A phenylalanine on a helix of FliT, a flagellar protein from Balneolaceae, lies amid a cluster of nonpolar side chains from a 70-residue helical minibinder. The binder's third and fourth helices gather around this ring, while its first helix covers a neighbouring stretch of the target.

Target sequence: MNPLHNIIIQLNDSSQIILNEIDCPEPSIEAIRTKLNQREDLVKKMGIITESNPKESMSEEDRISLKFLFNTFIELNDNIQNKLQNVLDNHKEILGTAVKQRKVEKSYRVLKNPDISYF

Starting binder: DEKSDKEILEDIIDDMKSAKKIVKDALDSGVSEKDALKDADKMSGLQKIFAIAIALGFGEEGVEKALSYQ

Backbone model:
Amino acid sequence: MNPLHNIIIQLNDSSQIILNEIDCPEPSIEAIRTKLNQREDLVKKMGIITESNPKESMSEEDRISLKFLFNTFIELNDNIQNKLQNVLDNHKEILGTAVKQRKVEKSYRVLKNPDISYF
Amino acid sequence: DEKSDKEILEDIIDDMKSAKKIVKDALDSGVSEKDALKDADKMSGLQKIFAIAIALGFGEEGVEKALSYQ
């Protein structure tokens, strides 16, 4: 088996673990960051292997398999980015709005920025 | 410690978007497969994965499709 094949499989497995954490009710942002940083070690290995093993030595079967695995990673990574953007959008709104709304329920007004509320 | 969860998320997302833009701009300008890993030491992890795909000849079929979503 081509050594890139095994590393891309590990990269995709790690990416799925990140997606699973994002889908938790209260995802751990620190855990997500840690897992993303751990992917960096896999990526460094891939770079070294690619520089040492030119594409011309790759069988057609290996090429098709690796292309599929790279496309899978690209889709997983795009899903991670989109879900993190949703978490960020909700985090900005929930932290800012929820904290302010809890304070507003006590006596604090949200309308200090009325142009933000519907603009 | 000194970065909030919000700031950590912003940094992660900004890095991912920046890597996509850099690779897309390189593909649009016609980076060769042989030049794709030039200066890899300075690439982010995501940027490097895209560059590896280009170096292996997968760039126009997979990477461009994925980068079409901005």

All structures and outcomes here are computed predictions, with no experimental check. Each step edits the parent, meaning the best binder so far, and is ranked against it.

The first step makes Leu9→Pro in helix 1, where the leucine rests against target Ile29, Leu84, Val87 and Leu88. Carrying this edit, the modelled complex appears far less stable than the parent's. No reliable bound arrangement emerges. Proline probably both disrupts the helix and leaves that nonpolar patch unfilled, and the leucine stays.

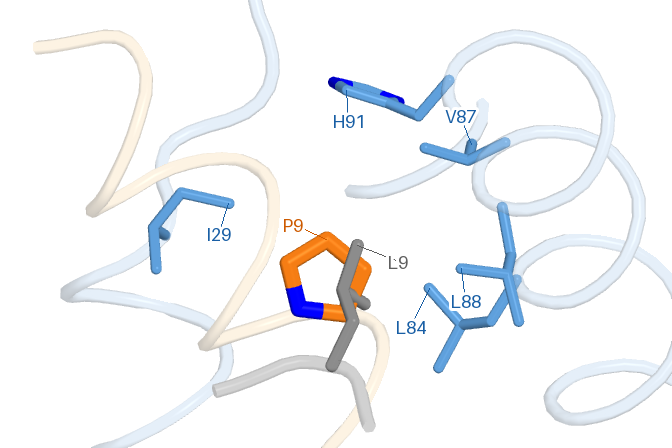
Leu9→Pro, with the old side chain gray, the new one orange, and target Ile29, Leu84, Val87, Leu88 and His91 blue. Dashes in these pictures mark polar contacts in a single prediction; the description keeps to bonds found in a majority of the models.

Next door, Glu10→Trp replaces a glutamate that leans on target Leu88. The predicted effect on binding is neutral, so the parent stands. Tryptophan meets the same leucine, while binder Ile49 loses target Leu11. The larger ring seems to find nothing extra to hold.

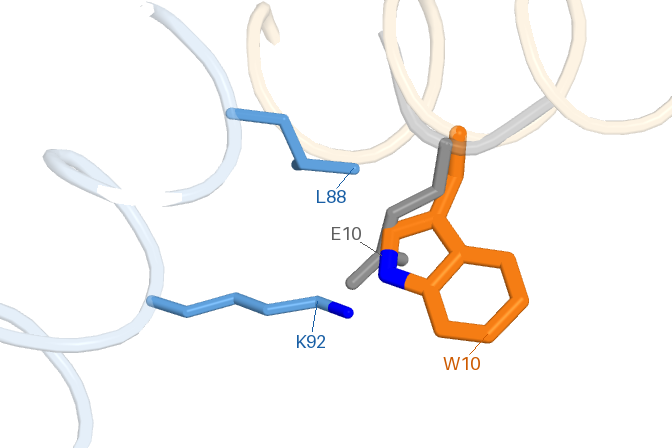
Glu10→Trp beside target Leu88 and Lys92.

In helix 3, Leu56→Asp puts a charge where leucine touches target Thr50, Lys55 and Phe70. With aspartate present, predicted binding is diminished, and the edit is dropped. Aspartate keeps only Lys55, forming a salt bridge, while the binder shifts and its Glu33 loses its own bridge to that lysine. The likely cost is nonpolar contact given up for a charge pair that merely replaces another.

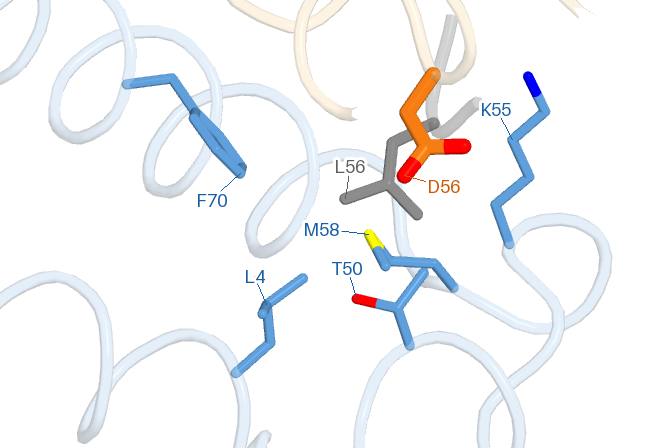
Leu56→Asp among target Thr50, Lys55, Met58 and Phe70.

Glu33→Asp shortens the helix 2 residue that pairs with target Lys55. If tested, it is expected to come out level with the parent, which is retained. Aspartate preserves the salt bridge, although binder Phe50 and Ala66 lose target Ile74. Charge appears to matter more here than length.

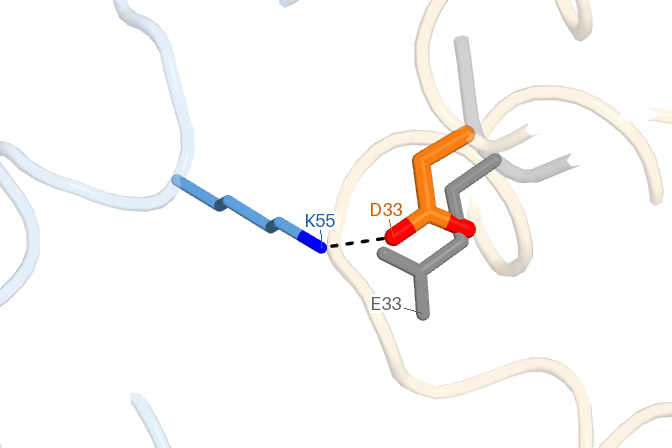
Glu33→Asp with target Lys55.

Gly45→Tyr and Ala55→Lys come together in helix 3. The glycine backbone hydrogen-bonds to target Glu40, and the alanine only grazes target Thr50 and Lys55. Against the parent, the pair likely ties on predicted binding and is not kept. Tyrosine lies along target Arg39, Glu40 and Val43, and lysine meets Thr50. These gains may be offset by the loss of the hydrogen bond and of contacts with target Asn77 and Leu11.

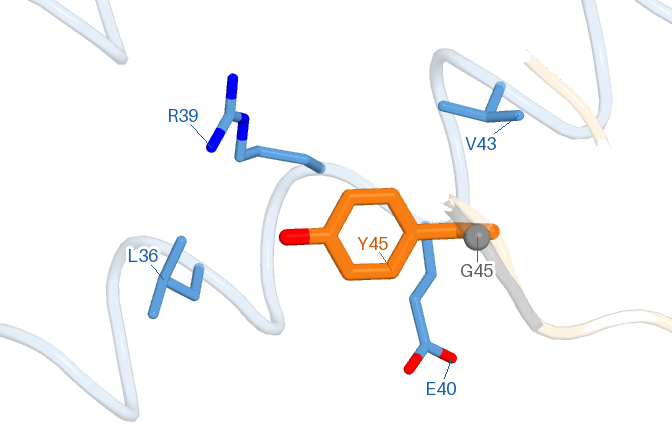
Gly45→Tyr near target Leu36, Arg39, Glu40 and Val43.

Ala66→Gly removes a helix 4 methyl group that sits against target Ile74. The modelled complex appears about as stable as before, and the parent stays. Glycine hardly reaches the isoleucine, which suggests that this small contact contributes little.

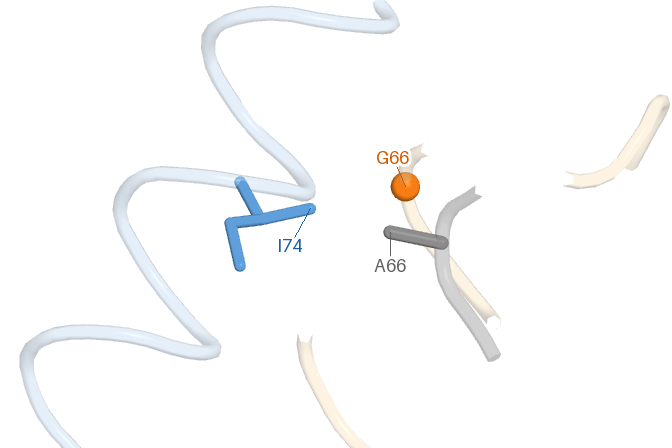
Ala66→Gly beside target Ile74.

Early in helix 1, Asp5→Leu changes a residue touching target Ile29. The computed call on binding is unfavorable, so aspartate remains. Leucine meets target Glu30 instead, and binder Lys6 picks up target Leu95. A nonpolar group may be a poor partner for that glutamate, and the helix may also miss an acid near its amino end.

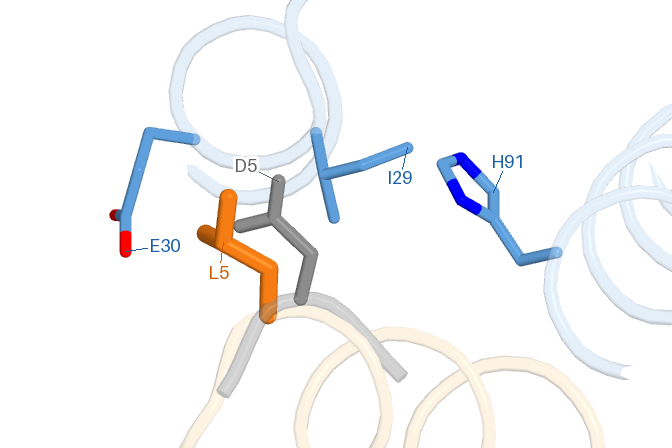
Asp5→Leu near target Ile29, Glu30 and His91.

The next step combines Ile13→Met in helix 1 with Leu46→Ile in helix 3. The isoleucine contacts target Leu84, Gln85 and Leu88, and the leucine target Phe73 and Asn77. With both edits present, modelled binding appears diminished, and neither is kept. Methionine trades Leu88 for target Gln81, the new isoleucine only skims the surface, and binder Met16 loses target Ile80. Looser nonpolar packing is a plausible cause, though either edit could be responsible.

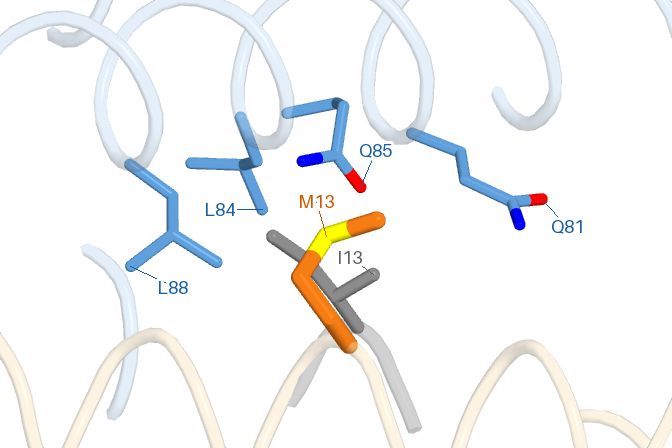
Ile13→Met among target Gln81, Leu84, Gln85 and Leu88.

Glu61→Leu removes a helix 4 acid that lies against target Lys67 and forms a salt bridge with it. The variant is predicted to finish level with the parent and is set aside. Leucine scarcely meets the lysine, but binder Leu56 gains a backbone hydrogen bond to target Arg63, and binder Val63 reaches target Ile74. Either these compensate or the bridge is worth little.

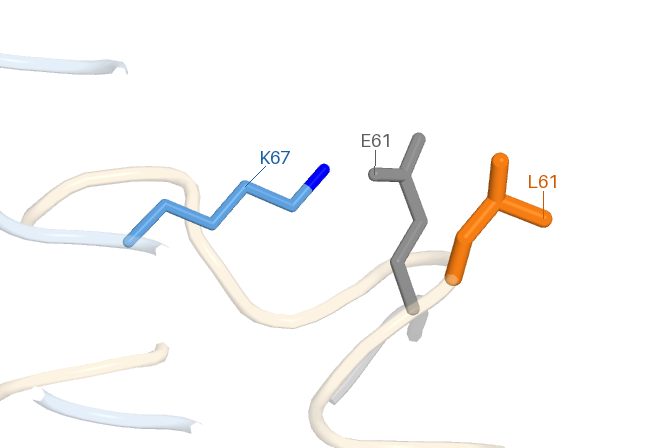
Glu61→Leu beside target Lys67.

Glu33→Trp returns to the helix 2 partner of target Lys55. Against the parent, it likely loses on predicted binding, so glutamate stays. Tryptophan finds no lasting contact, binder Leu37 leaves target Thr50, and binder Ile52 leaves target Gly47 and Phe70. Taken with the aspartate variant, this suggests that an acid here helps anchor the edge of the interface.

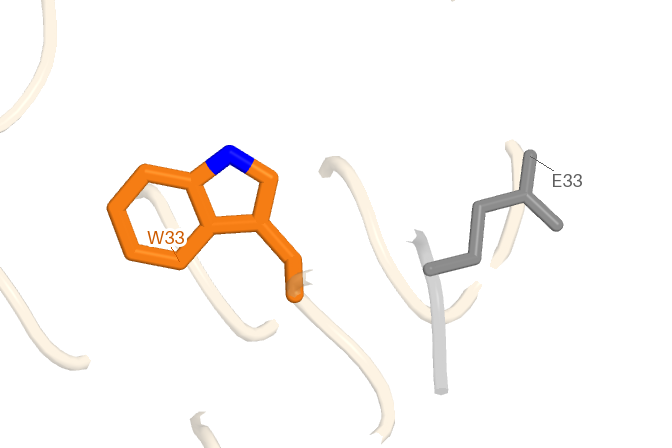
Glu33→Trp, with the old binder laid onto the new pose and no target residue near enough to draw.

Met16→Leu in helix 1 is paired with Lys48→Leu in helix 3. The methionine touches target Ile80 and Gln81, and the lysine target Val43. Carrying both, the computed complex appears less stable, and the parent stands. Leu16 retains only Gln81, while Leu48 contacts target Val43 and Lys44. Among other rearrangements, binder Leu46 loses target Phe73 and Asn77. Those losses may outweigh the gains, but the two edits cannot be judged separately.

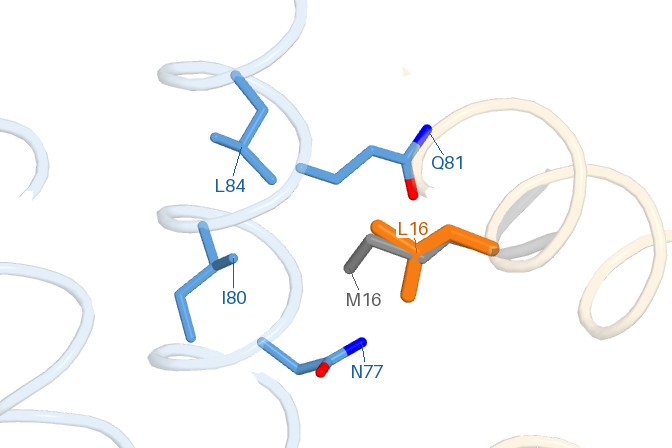
Met16→Leu near target Asn77, Ile80, Gln81 and Leu84.

Ser44→Ala alters a binder loop residue with no persistent target contact. The predicted effect on binding is neutral, and serine is retained. Alanine just brushes target Glu40, and contacts elsewhere come and go. The position seems too peripheral for so small a change to matter.

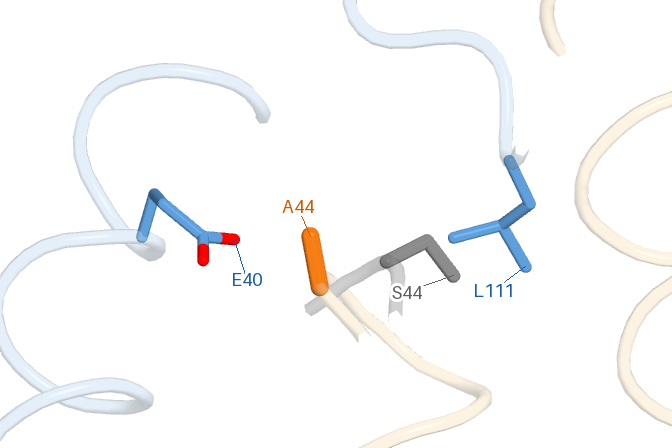
Ser44→Ala with target Glu40 and Leu111.

Lys48→Asp reverses the charge of the helix 3 residue lying over target Val43. In its presence, predicted binding is greatly diminished, so lysine stays. The binder can no longer be placed with confidence, leaving no contacts to interpret. Aspartate may be too short and polar to cover the valine as lysine and leucine do, and it is also less suited to a helix.

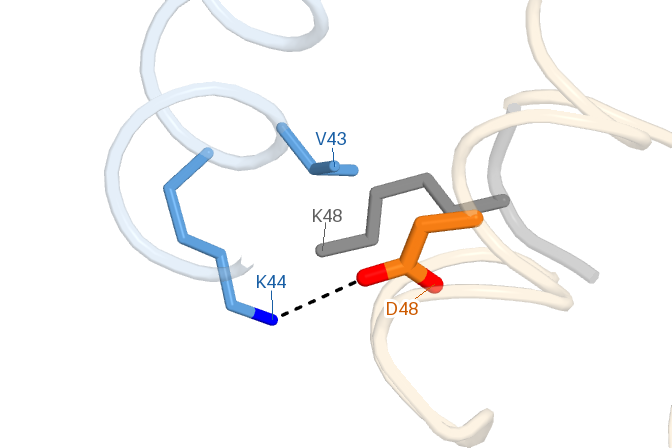
Lys48→Asp beside target Val43 and Lys44.

Gly62→Ile adds a side chain in helix 4, where glycine only just reaches target Asn71 and Ile74. If tested, it is expected to come out far ahead of the parent, and it becomes the new parent. Isoleucine settles against target Phe70, Asn71 and Ile74, and binder Lys65 joins it on the latter two. Filling this gap with nonpolar bulk probably outweighs losses elsewhere, including the salt bridge from binder Lys20 to target Asp78. Replacing glycine may also steady the helix.

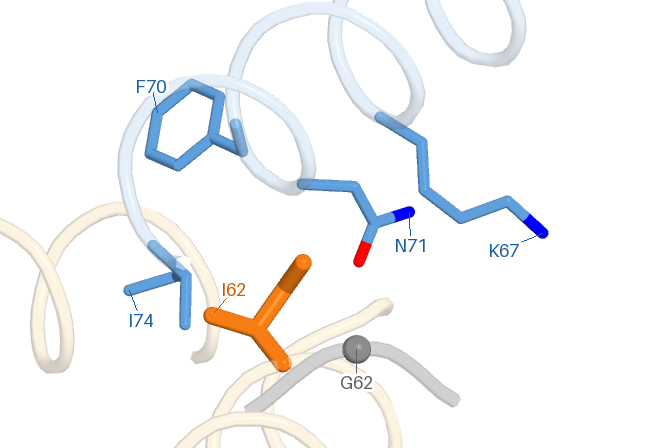
Gly62→Ile among target Lys67, Phe70, Asn71 and Ile74.

Ile52→Tyr enlarges a helix 3 residue seated on target Met46, Gly47, Thr50 and Phe70. Against the new parent, it is predicted to lose on binding and is dropped. Tyrosine keeps all but Phe70, while binder Leu37 loses target Thr50 and binder Ile62 loses target Asn71. Although some contacts return elsewhere, the long ring seems to fit this space poorly.

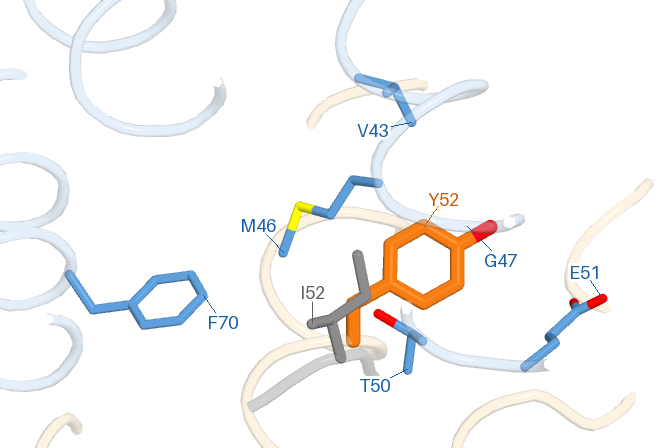
Ile52→Tyr near target Met46, Gly47, Thr50 and Phe70.

Asp1→Ser changes the binder's first residue, which has no steady hold on the target. Carrying it, the modelled complex appears more stable than the parent's, and the edit is carried forward. Serine makes no lasting contact either, so the contacts do not explain the gain.

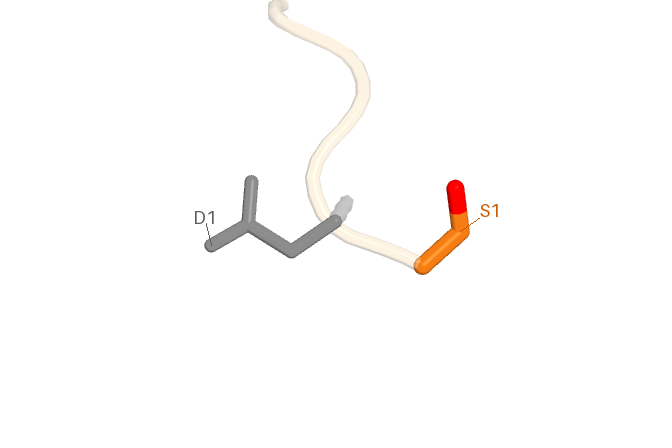
Asp1→Ser, with the old binder laid onto the new pose and no target residue near enough to draw.

Ile49→Phe in helix 3 comes with Tyr69→Leu in helix 4. The isoleucine touches target Leu11, Val43, Met46, Phe70 and Phe73, and the tyrosine target Ile74, Glu75 and Asp78. The computed call on binding is favorable, and both edits enter the parent. Phenylalanine exchanges Val43 for Ile74, while leucine keeps the tyrosine's partners. An aromatic ring may suit the pocket beside the target's phenylalanines, but neither edit is tried alone, so the credit belongs to the pair.

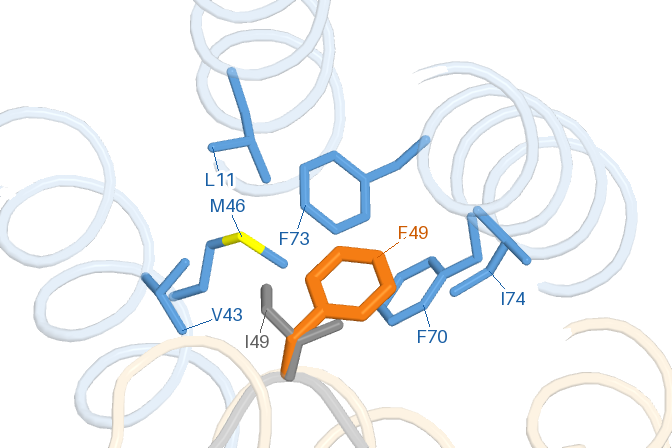
Ile49→Phe among target Leu11, Val43, Met46, Phe70, Phe73 and Ile74.

Leu46→Asn puts a polar group in helix 3, where leucine now touches only target Phe73. With asparagine present, predicted binding appears unaffected, and leucine stays. Asparagine hydrogen-bonds to target Asn77 instead, and binder Met16 regains target Ile80. At this border between polar and nonpolar surface, one kind of contact can apparently replace the other.

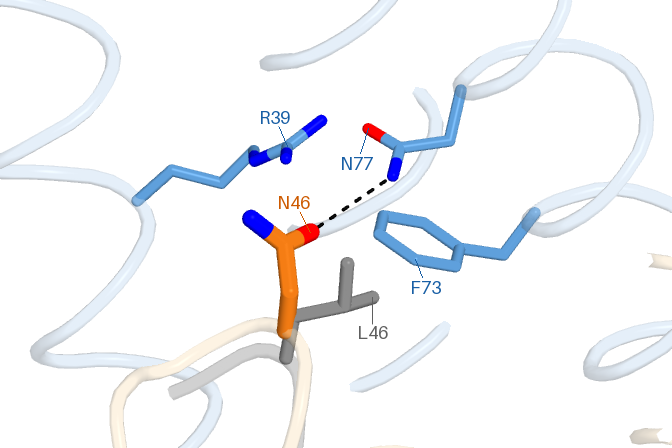
Leu46→Asn near target Arg39, Phe73 and Asn77.

Phe58→Gln replaces a helix 4 ring resting on target Leu66, Lys67 and Phe70. It is expected to come out level with the parent and is not adopted. Glutamine keeps Lys67 and Phe70 and hydrogen-bonds to the backbone of target Arg63. That bond may make up for the ring and for contacts lost by binder Ile52, Leu56 and Ile62.

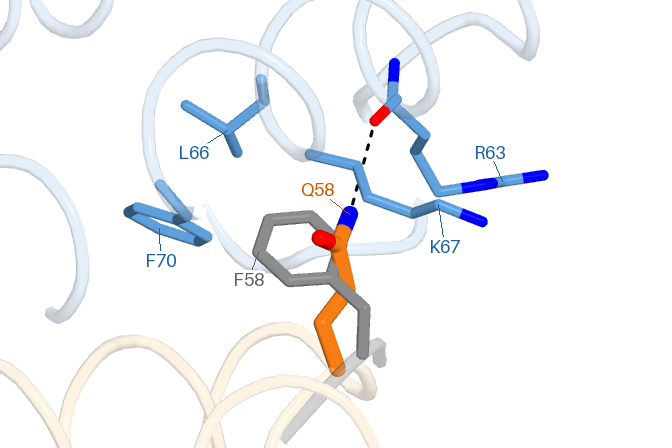
Phe58→Gln beside target Arg63, Leu66, Lys67 and Phe70.

The best design of the series carries Asp1→Ser, Ile49→Phe, Gly62→Ile and Tyr69→Leu. It ranks far above the start in predicted binding, and its interface is modelled with confidence.

Final binder: SEKSDKEILEDIIDDMKSAKKIVKDALDSGVSEKDALKDADKMSGLQKFFAIAIALGFGEEIVEKALSLQ

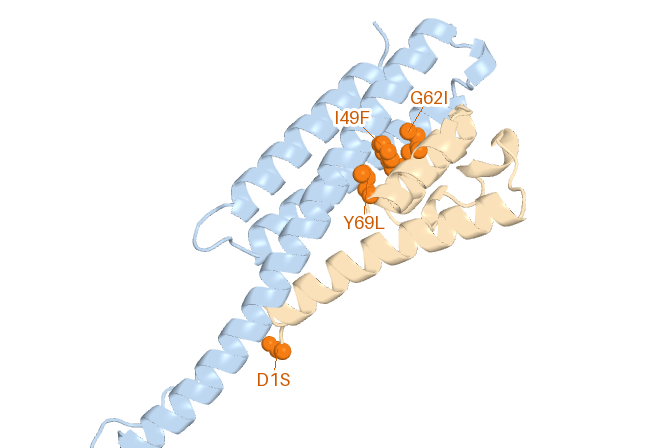
The whole final complex, with the target pale blue, the binder pale orange, and side chains that differ from the start as orange spheres.

The predictions favor a binder that closely covers target Phe70, Phe73 and Ile74 with nonpolar side chains. Isoleucine at binder position 62 is the clearest case, supported by Ile52 and Leu56, and by Phe49 and Leu69 as a pair. On helix 1, Leu9 and Ile13 cover a second nonpolar patch around target Leu84 and Leu88. At the rim, the predictions favor an acid of either length at binder position 33, facing target Lys55, and lysine at position 48, over target Val43. Binder positions 46 and 58 accept amides that find a hydrogen bond, and positions 10, 44, 61 and 66 tolerate the edits tried.

The changes to avoid, by the same predictions, are above all proline at binder position 9 and aspartate at 48, followed by aspartate at 56, tyrosine at 52, tryptophan at 33 and leucine at 5. The pairs Ile13→Met with Leu46→Ile and Met16→Leu with Lys48→Leu are also disfavored, which suggests that nonpolar side chains must match this target's shape as well as its chemistry.